Side-chain choices for a nanobody against a thioredoxin family protein

An alanine near the end of a helix sits at the centre of this site on the target, a thioredoxin family protein. Its small side chain lets a nanobody crowd around it and reach the backbone, while a loop and a strand alongside complete the surface.

Target sequence: MKRKILIITTKNCLGCSIQTKNVQTAIAKSSKNIELEVKDFSELPKRVLAKYKAYDYPFTSYELNDVVKFTSTGSCALAQIQRYIDLYI

Starting nanobody sequence: EVQLVESGGGLVQPGGSLTLSCAASGSIDNIFFSAWYRQAPGKKRELVAGIFSYGEIYYMDSVKGRFTISRDNAKNSVYLQMNSLRAEDTAVYYCTALIFYSGSYILRKYWGQGTLVTVSS

Backbone model:
């Protein structure tokens, strides 16, 4: 099972910092092996941003075996992220 | 490649104490979170205790006041002091490390092989 969370961020983004910390904490507390990747939107090709429809930041993608299972925008509470991990990946 | 090696498990009477140790070696960048999980037969694996790189410590409710997690950054080691052991603490205990690789912005979890703790009279 390959589990990955991708967070797409922008500069000077408090919500991005909050989401990143909450996702890191959720991964730390999960028994699942989850890789996290954090990328500024400018580090990604425009075709990738369009594929995800990632135009509001932070953007979070929850992926299982390279398939997007769930996405969210904005910062989420730790409990919400834990629920998304449990349900979707 | 990262390798975690647990030690210190064994057979102990109720009320006794054990110290679990975990040494990390290999391609270690930044350890963000070190933790102990346990799994009893027929039960789900559960987070027992963890320590974040910035110093925050977590304990599950049933072990608070009895177990103490600590780490030695110079040795890349983490410890679990288990006091006042009970039969329900019987489980295989697993060391984990969540390591951040700043060159690739990847956070990856690694697991040890497990060490058995048996609490029985």

All structures and outcomes described here are computed, not measured. Residues are numbered sequentially along each chain, not by an antibody scheme.

That alanine is target Ala28, and at the start binder Phe33, Phe52 and Leu98 rest against it. Binder Tyr37 and Lys109 hydrogen-bond to the backbone where the helix ends, and CDR3, the third binding loop, pairs with the target strand at Leu36.

What does Arg108→Phe do in the binder's CDR3?

Prediction: The variant ranks worse than the start. Arginine forms a salt bridge with target Glu35, which phenylalanine cannot make. The variant has no reliable modelled position, so blaming the lost charge is an inference.

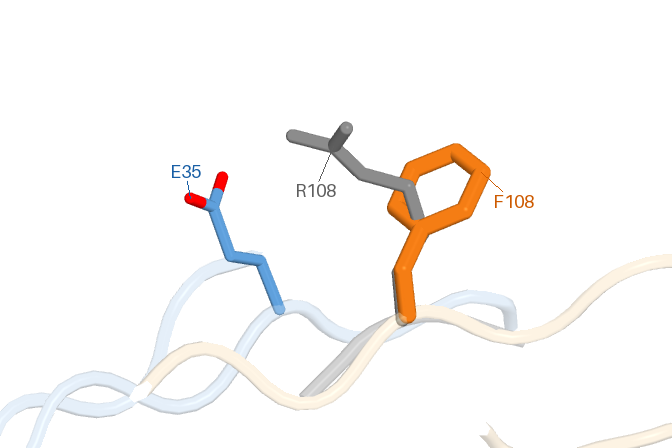
Arg108→Phe beside target Glu35, with the old side chain gray, the new one orange and target residues blue. Each close-up shows one of several predicted models, with close polar atoms joined by dashes; some don't hold up in repeat predictions, and the text doesn't count them.

How does Ile106→Leu, also in CDR3, fare?

Prediction: It is tolerated, ranking about level with the start, which is retained. Isoleucine only grazes target Glu35 and Leu36, whereas leucine lies against Glu37, further along the same strand.

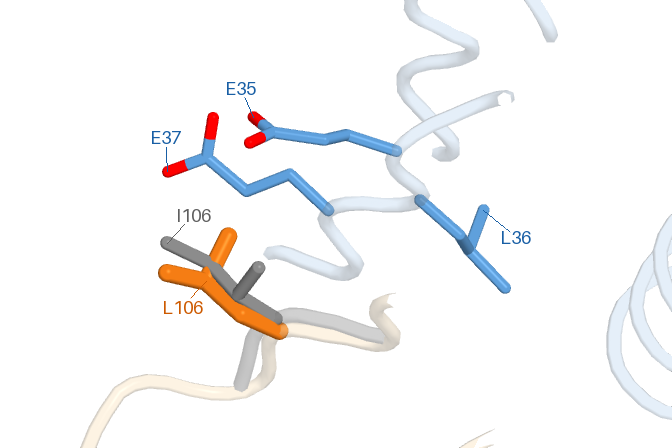
Ile106→Leu with target Glu35, Leu36 and Glu37.

What follows from Lys109→Gln in CDR3?

Prediction: This is a predicted loss. Lysine donates hydrogen bonds to the backbone of target Ile27 and Ser30. The variant cannot be placed with confidence, but a neutral amide may be a poorer partner for the carbonyls at a helix end.

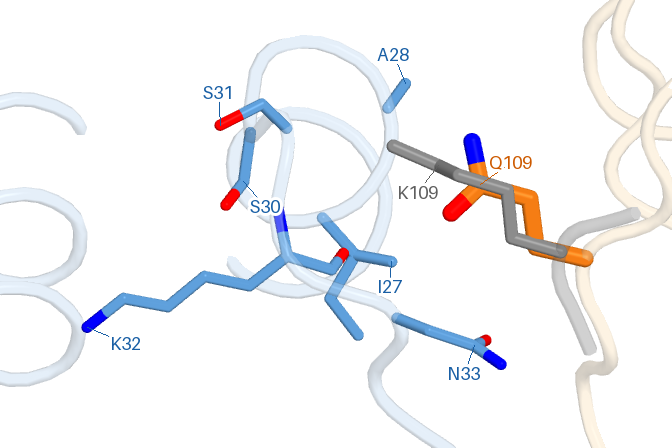
Lys109→Gln near target Ile27, Ala28 and Ser30.

And Lys109→Arg at the same position?

Prediction: The mutation is predicted to be harmless, with no clear gain, so lysine stays. Arginine preserves the charge and both backbone bonds, adds another to target Ala28 and touches target Asn33. Extra contacts need not improve a design.

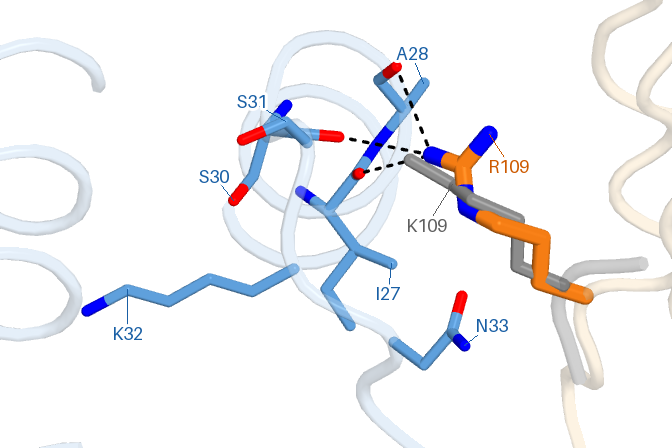
Lys109→Arg with target Ile27, Ala28, Ser30 and Asn33.

What is the effect of Phe100→Trp in CDR3?

Prediction: It is predicted to be highly advantageous and is carried forward. Phenylalanine has no steady contact, while the larger indole reaches target Gln24, Leu36 and Val38, probably helping by spanning helix and strand. Binder Tyr105 also gains packing and a hydrogen bond with target Glu43, and binder Ile106 settles against Glu35.

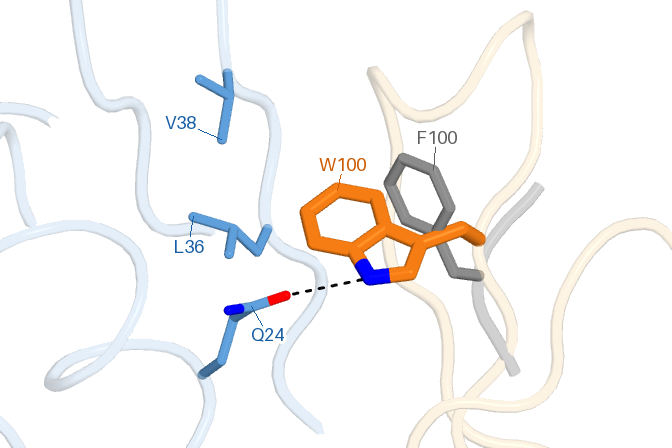
Phe100→Trp with target Gln24, Leu36 and Val38.

How does Phe33→Ile in the binder's CDR1 compare with the best design so far?

Prediction: It ranks far worse. The phenyl ring covers target Ala28, and the isoleucine variant yields no trustworthy pose. A side chain that branches close to the backbone may fit badly here.

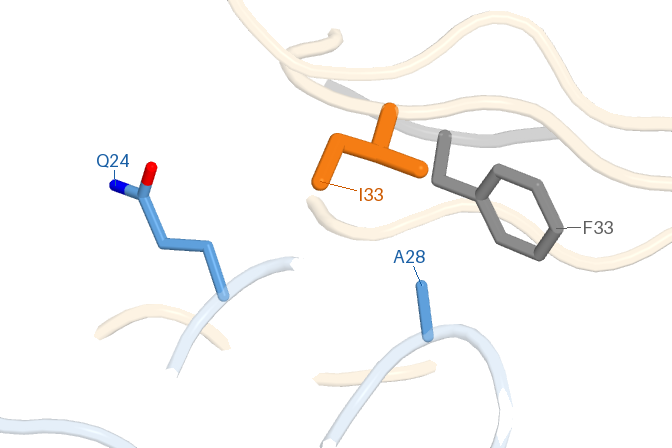
Phe33→Ile near target Gln24 and Ala28.

What about its neighbour, with Phe32→Leu?

Prediction: The variant is inferior by the score. Phenylalanine packs against target Gln24, which leucine hardly reaches. Binder Trp100 also loses Gln24 and Tyr105 loses target Glu43, although binder Leu107 gains target Ile27. The ring may help seat the nanobody on the helix.

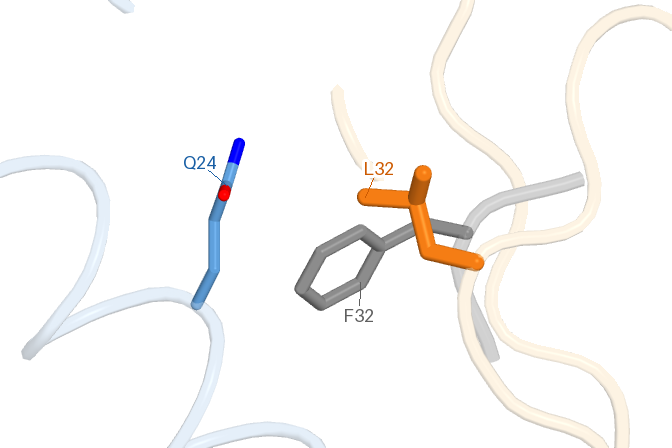
Phe32→Leu beside target Gln24.

Where does Tyr105→Gln in CDR3 rank?

Prediction: It ranks better and joins Trp100 in the best design so far. Backbone pairing with target Val38 persists, and the side chain trades its contacts with target Glu43 for a hydrogen bond to the Val38 backbone, plausibly securing the strand. Binder Tyr54, Ile106 and Leu107 gain target Lys21, Glu37 and Ile27 respectively, while Trp100 leaves Gln24.

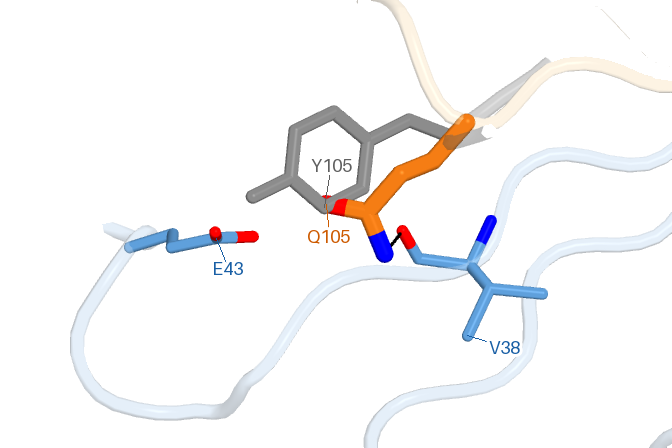
Tyr105→Gln with target Val38 and Glu43.

What happens with Leu98→Ala at the base of CDR3?

Prediction: The mutation is predicted to be helpful and is kept. Leucine touches target Ile27 and Ala28, alanine only Ala28. Less bulk may let the helix settle more snugly: binder Tyr37 gains a bond to the target Lys29 backbone and contact with Ser30, and binder Phe32 meets Ala28 as Phe52 leaves it.

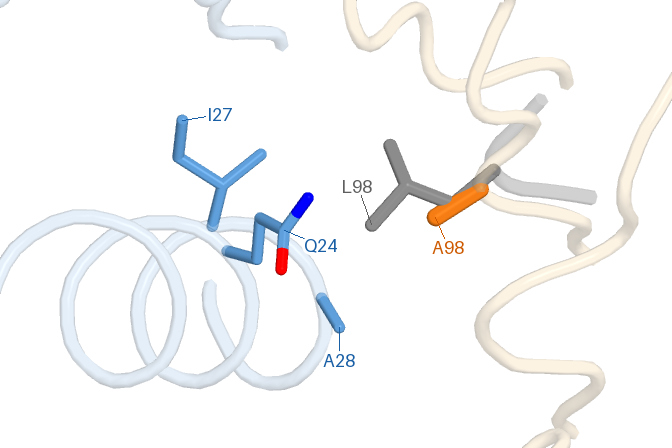
Leu98→Ala with target Gln24, Ile27 and Ala28.

How does the design respond to Trp100→Lys in CDR3?

Prediction: The result is a large predicted loss. Tryptophan lies on target Val38, whereas lysine merely brushes Gln24. Binder Gln105 and Ile106 also lose their packing against target Val38 and Glu37, suggesting that the broad ring supports the loop along the strand.

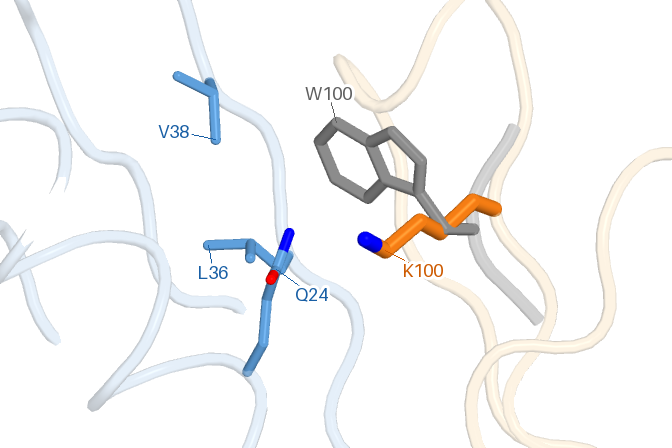
Trp100→Lys with target Gln24, Leu36 and Val38.

What does Lys109→Arg do now that the binder carries Ala98, Trp100 and Gln105?

Prediction: Here it is predicted to be very damaging. Both residues bond to the backbone of target Ile27, Ala28 and Ser30, but arginine also presses on Ala28. Binder Tyr37 loses its bond to Ala28 and its packing on Ser30, and binder Leu47 loses target Lys29. The altered interface perhaps lacks room for a group it tolerated earlier.

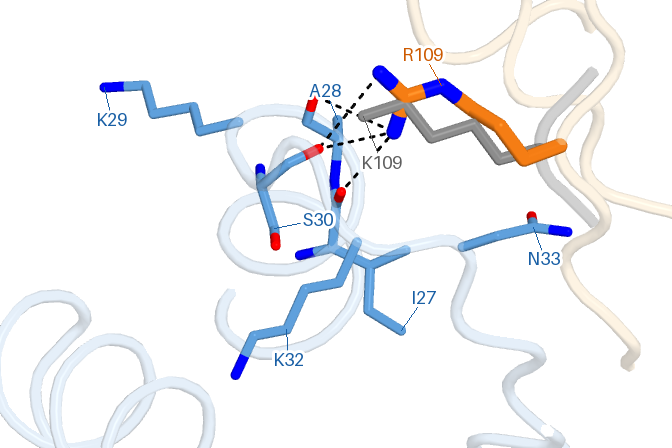
Lys109→Arg among target Ile27, Ala28, Lys29 and Ser30.

What comes of Gln105→Ile in CDR3?

Prediction: The variant is far inferior by the score. Isoleucine retains the backbone bond with target Val38 but not glutamine's packing there. Binder Tyr54, Ala98 and Ile106 lose target Lys21, Ala28 and Glu37 respectively, and new Trp100 contacts with target Gln24 and Leu36 apparently fail to compensate.

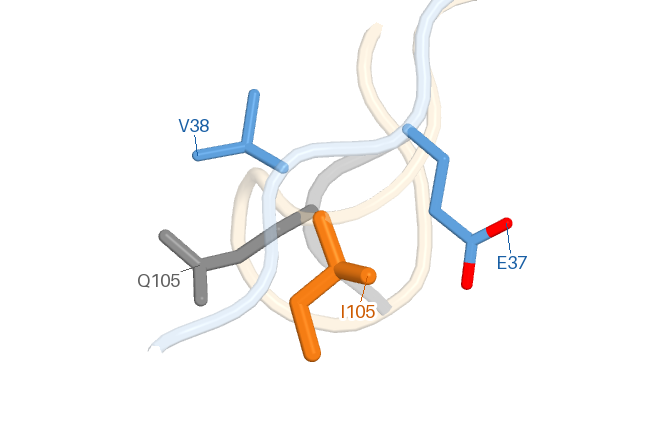
Gln105→Ile beside target Glu37 and Val38.

How does Phe52→Leu in CDR2 fare?

Prediction: It is predicted to be harmful. The ring lies across target Thr25 and Lys29, one helical turn apart. Leucine makes no lasting contact, probably because it is too short.

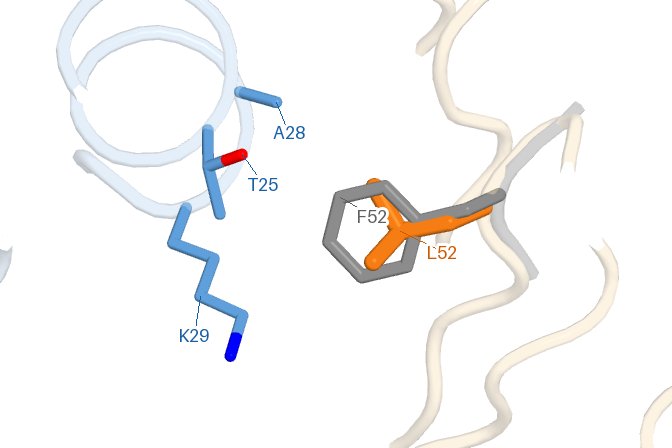
Phe52→Leu with target Thr25, Ala28 and Lys29.

And Phe52→Tyr?

Prediction: This variant ranks far worse than the best design so far. Tyrosine holds target Thr25 but loses Lys29. Its hydroxyl may be hard to accommodate, though the contacts do not explain so large a drop.

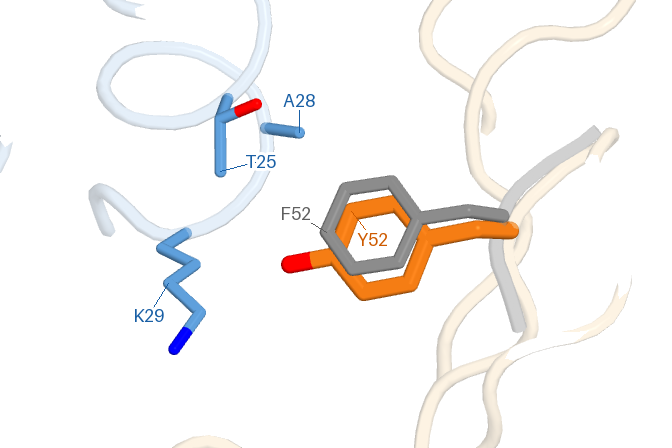
Phe52→Tyr with target Thr25, Ala28 and Lys29.

What is the effect of Phe33→Asn in the binder's CDR1?

Prediction: It is a predicted gain and is carried forward. Asparagine rests on target Ala28 just as phenylalanine does, so a ring is unnecessary here. The contacts leave the improvement unexplained.

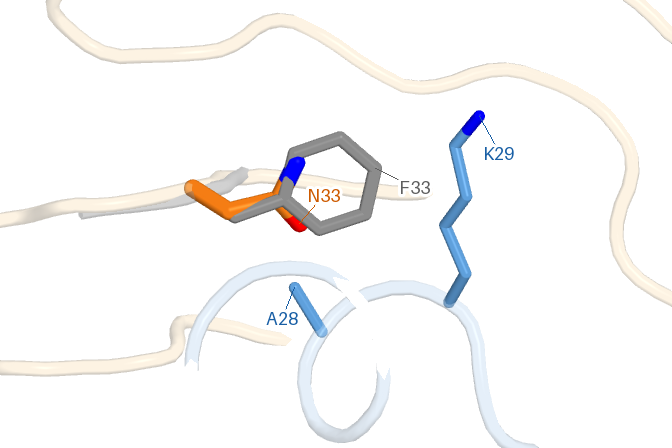
Phe33→Asn near target Ala28 and Lys29.

Where does Phe32→Gln, next door, rank?

Prediction: It ranks much worse. Phenylalanine now covers target Gln24, Thr25 and Ala28, while glutamine only skims Gln24. Binder Tyr37, Phe52 and Tyr58 lose packing against target Ser30, Thr25 and Lys29 respectively. Phe52 picks up Ala28 and binder Glu56 forms a salt bridge with Lys29, but these seem poor substitutes for the ring.

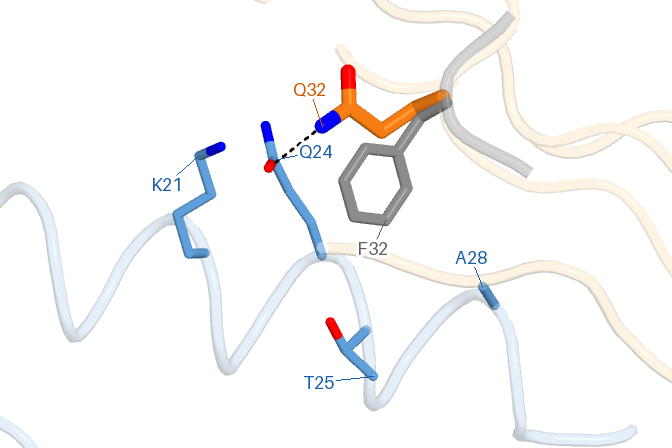
Phe32→Gln with target Lys21, Gln24, Thr25 and Ala28.

What follows from Arg108→Gly in CDR3?

Prediction: The mutation is predicted to be severely damaging. Arginine both packs and pairs its charge with target Glu35. Glycine can do neither and may loosen the loop, although the variant's pose is too uncertain to confirm this.

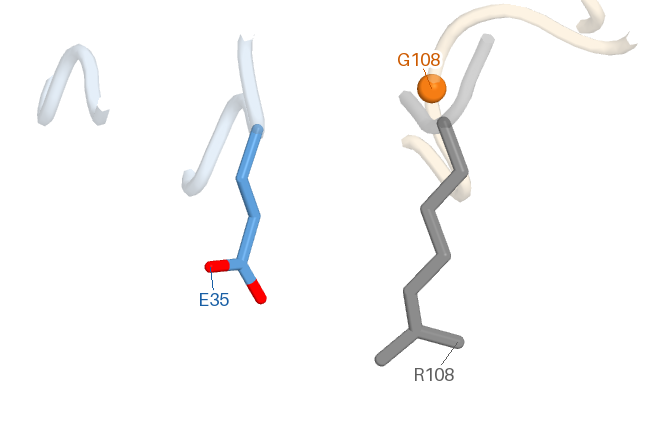
Arg108→Gly beside target Glu35.

What does Tyr54→Gln do in CDR2?

Prediction: It brings a predicted loss. Tyrosine leans on target Lys21, whereas glutamine finds no stable partner, though binder Phe32 picks up Lys21. A flat ring probably suits the lysine's hydrocarbon stem better.

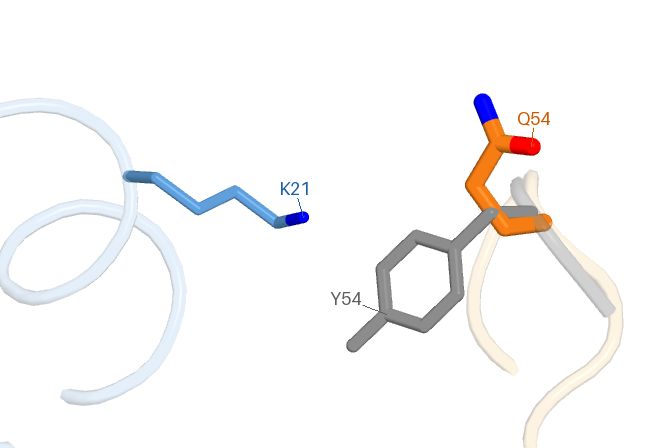
Tyr54→Gln beside target Lys21.

The best design overall carries Phe33→Asn/Leu98→Ala/Phe100→Trp/Tyr105→Gln. It ranks far better than the start, and its interface is predicted with confidence.

Final nanobody sequence: EVQLVESGGGLVQPGGSLTLSCAASGSIDNIFNSAWYRQAPGKKRELVAGIFSYGEIYYMDSVKGRFTISRDNAKNSVYLQMNSLRAEDTAVYYCTAAIWYSGSQILRKYWGQGTLVTVSS

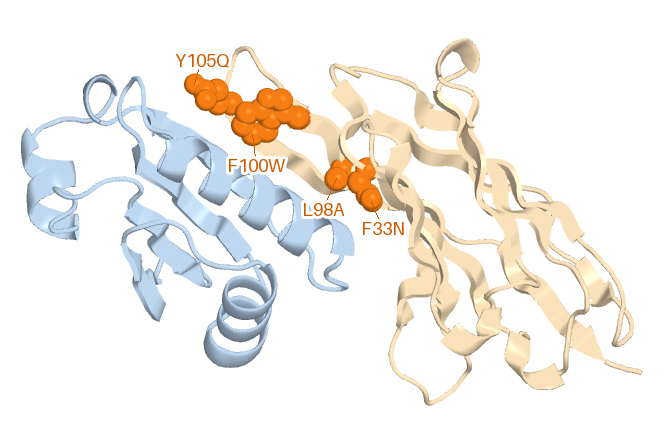
The final complex, with the target pale blue, the binder pale orange and side chains that differ from the start as orange spheres.

Along the target helix, the predictions favor aromatic rings at binder Phe32, Phe52 and Tyr54, with compact asparagine at 33 and alanine at 98 near target Ala28. Where the helix ends, binder Tyr37 and Lys109 supply hydrogen bonds to the backbone. Along the strand, the predictions favor binder Trp100 and Gln105 against target Val38, and binder Arg108 opposite target Glu35, with Leu107 maintaining backbone pairing to target Leu36.

They argue against replacing the binder's rings at 32, 52, 54 or 100 with the non-aromatic residues tried, adding a hydroxyl at 52, placing isoleucine at 33 or 105, or removing the positive charge at 108 or 109. At 109 they prefer lysine, since arginine's tolerance depends on the rest of the design.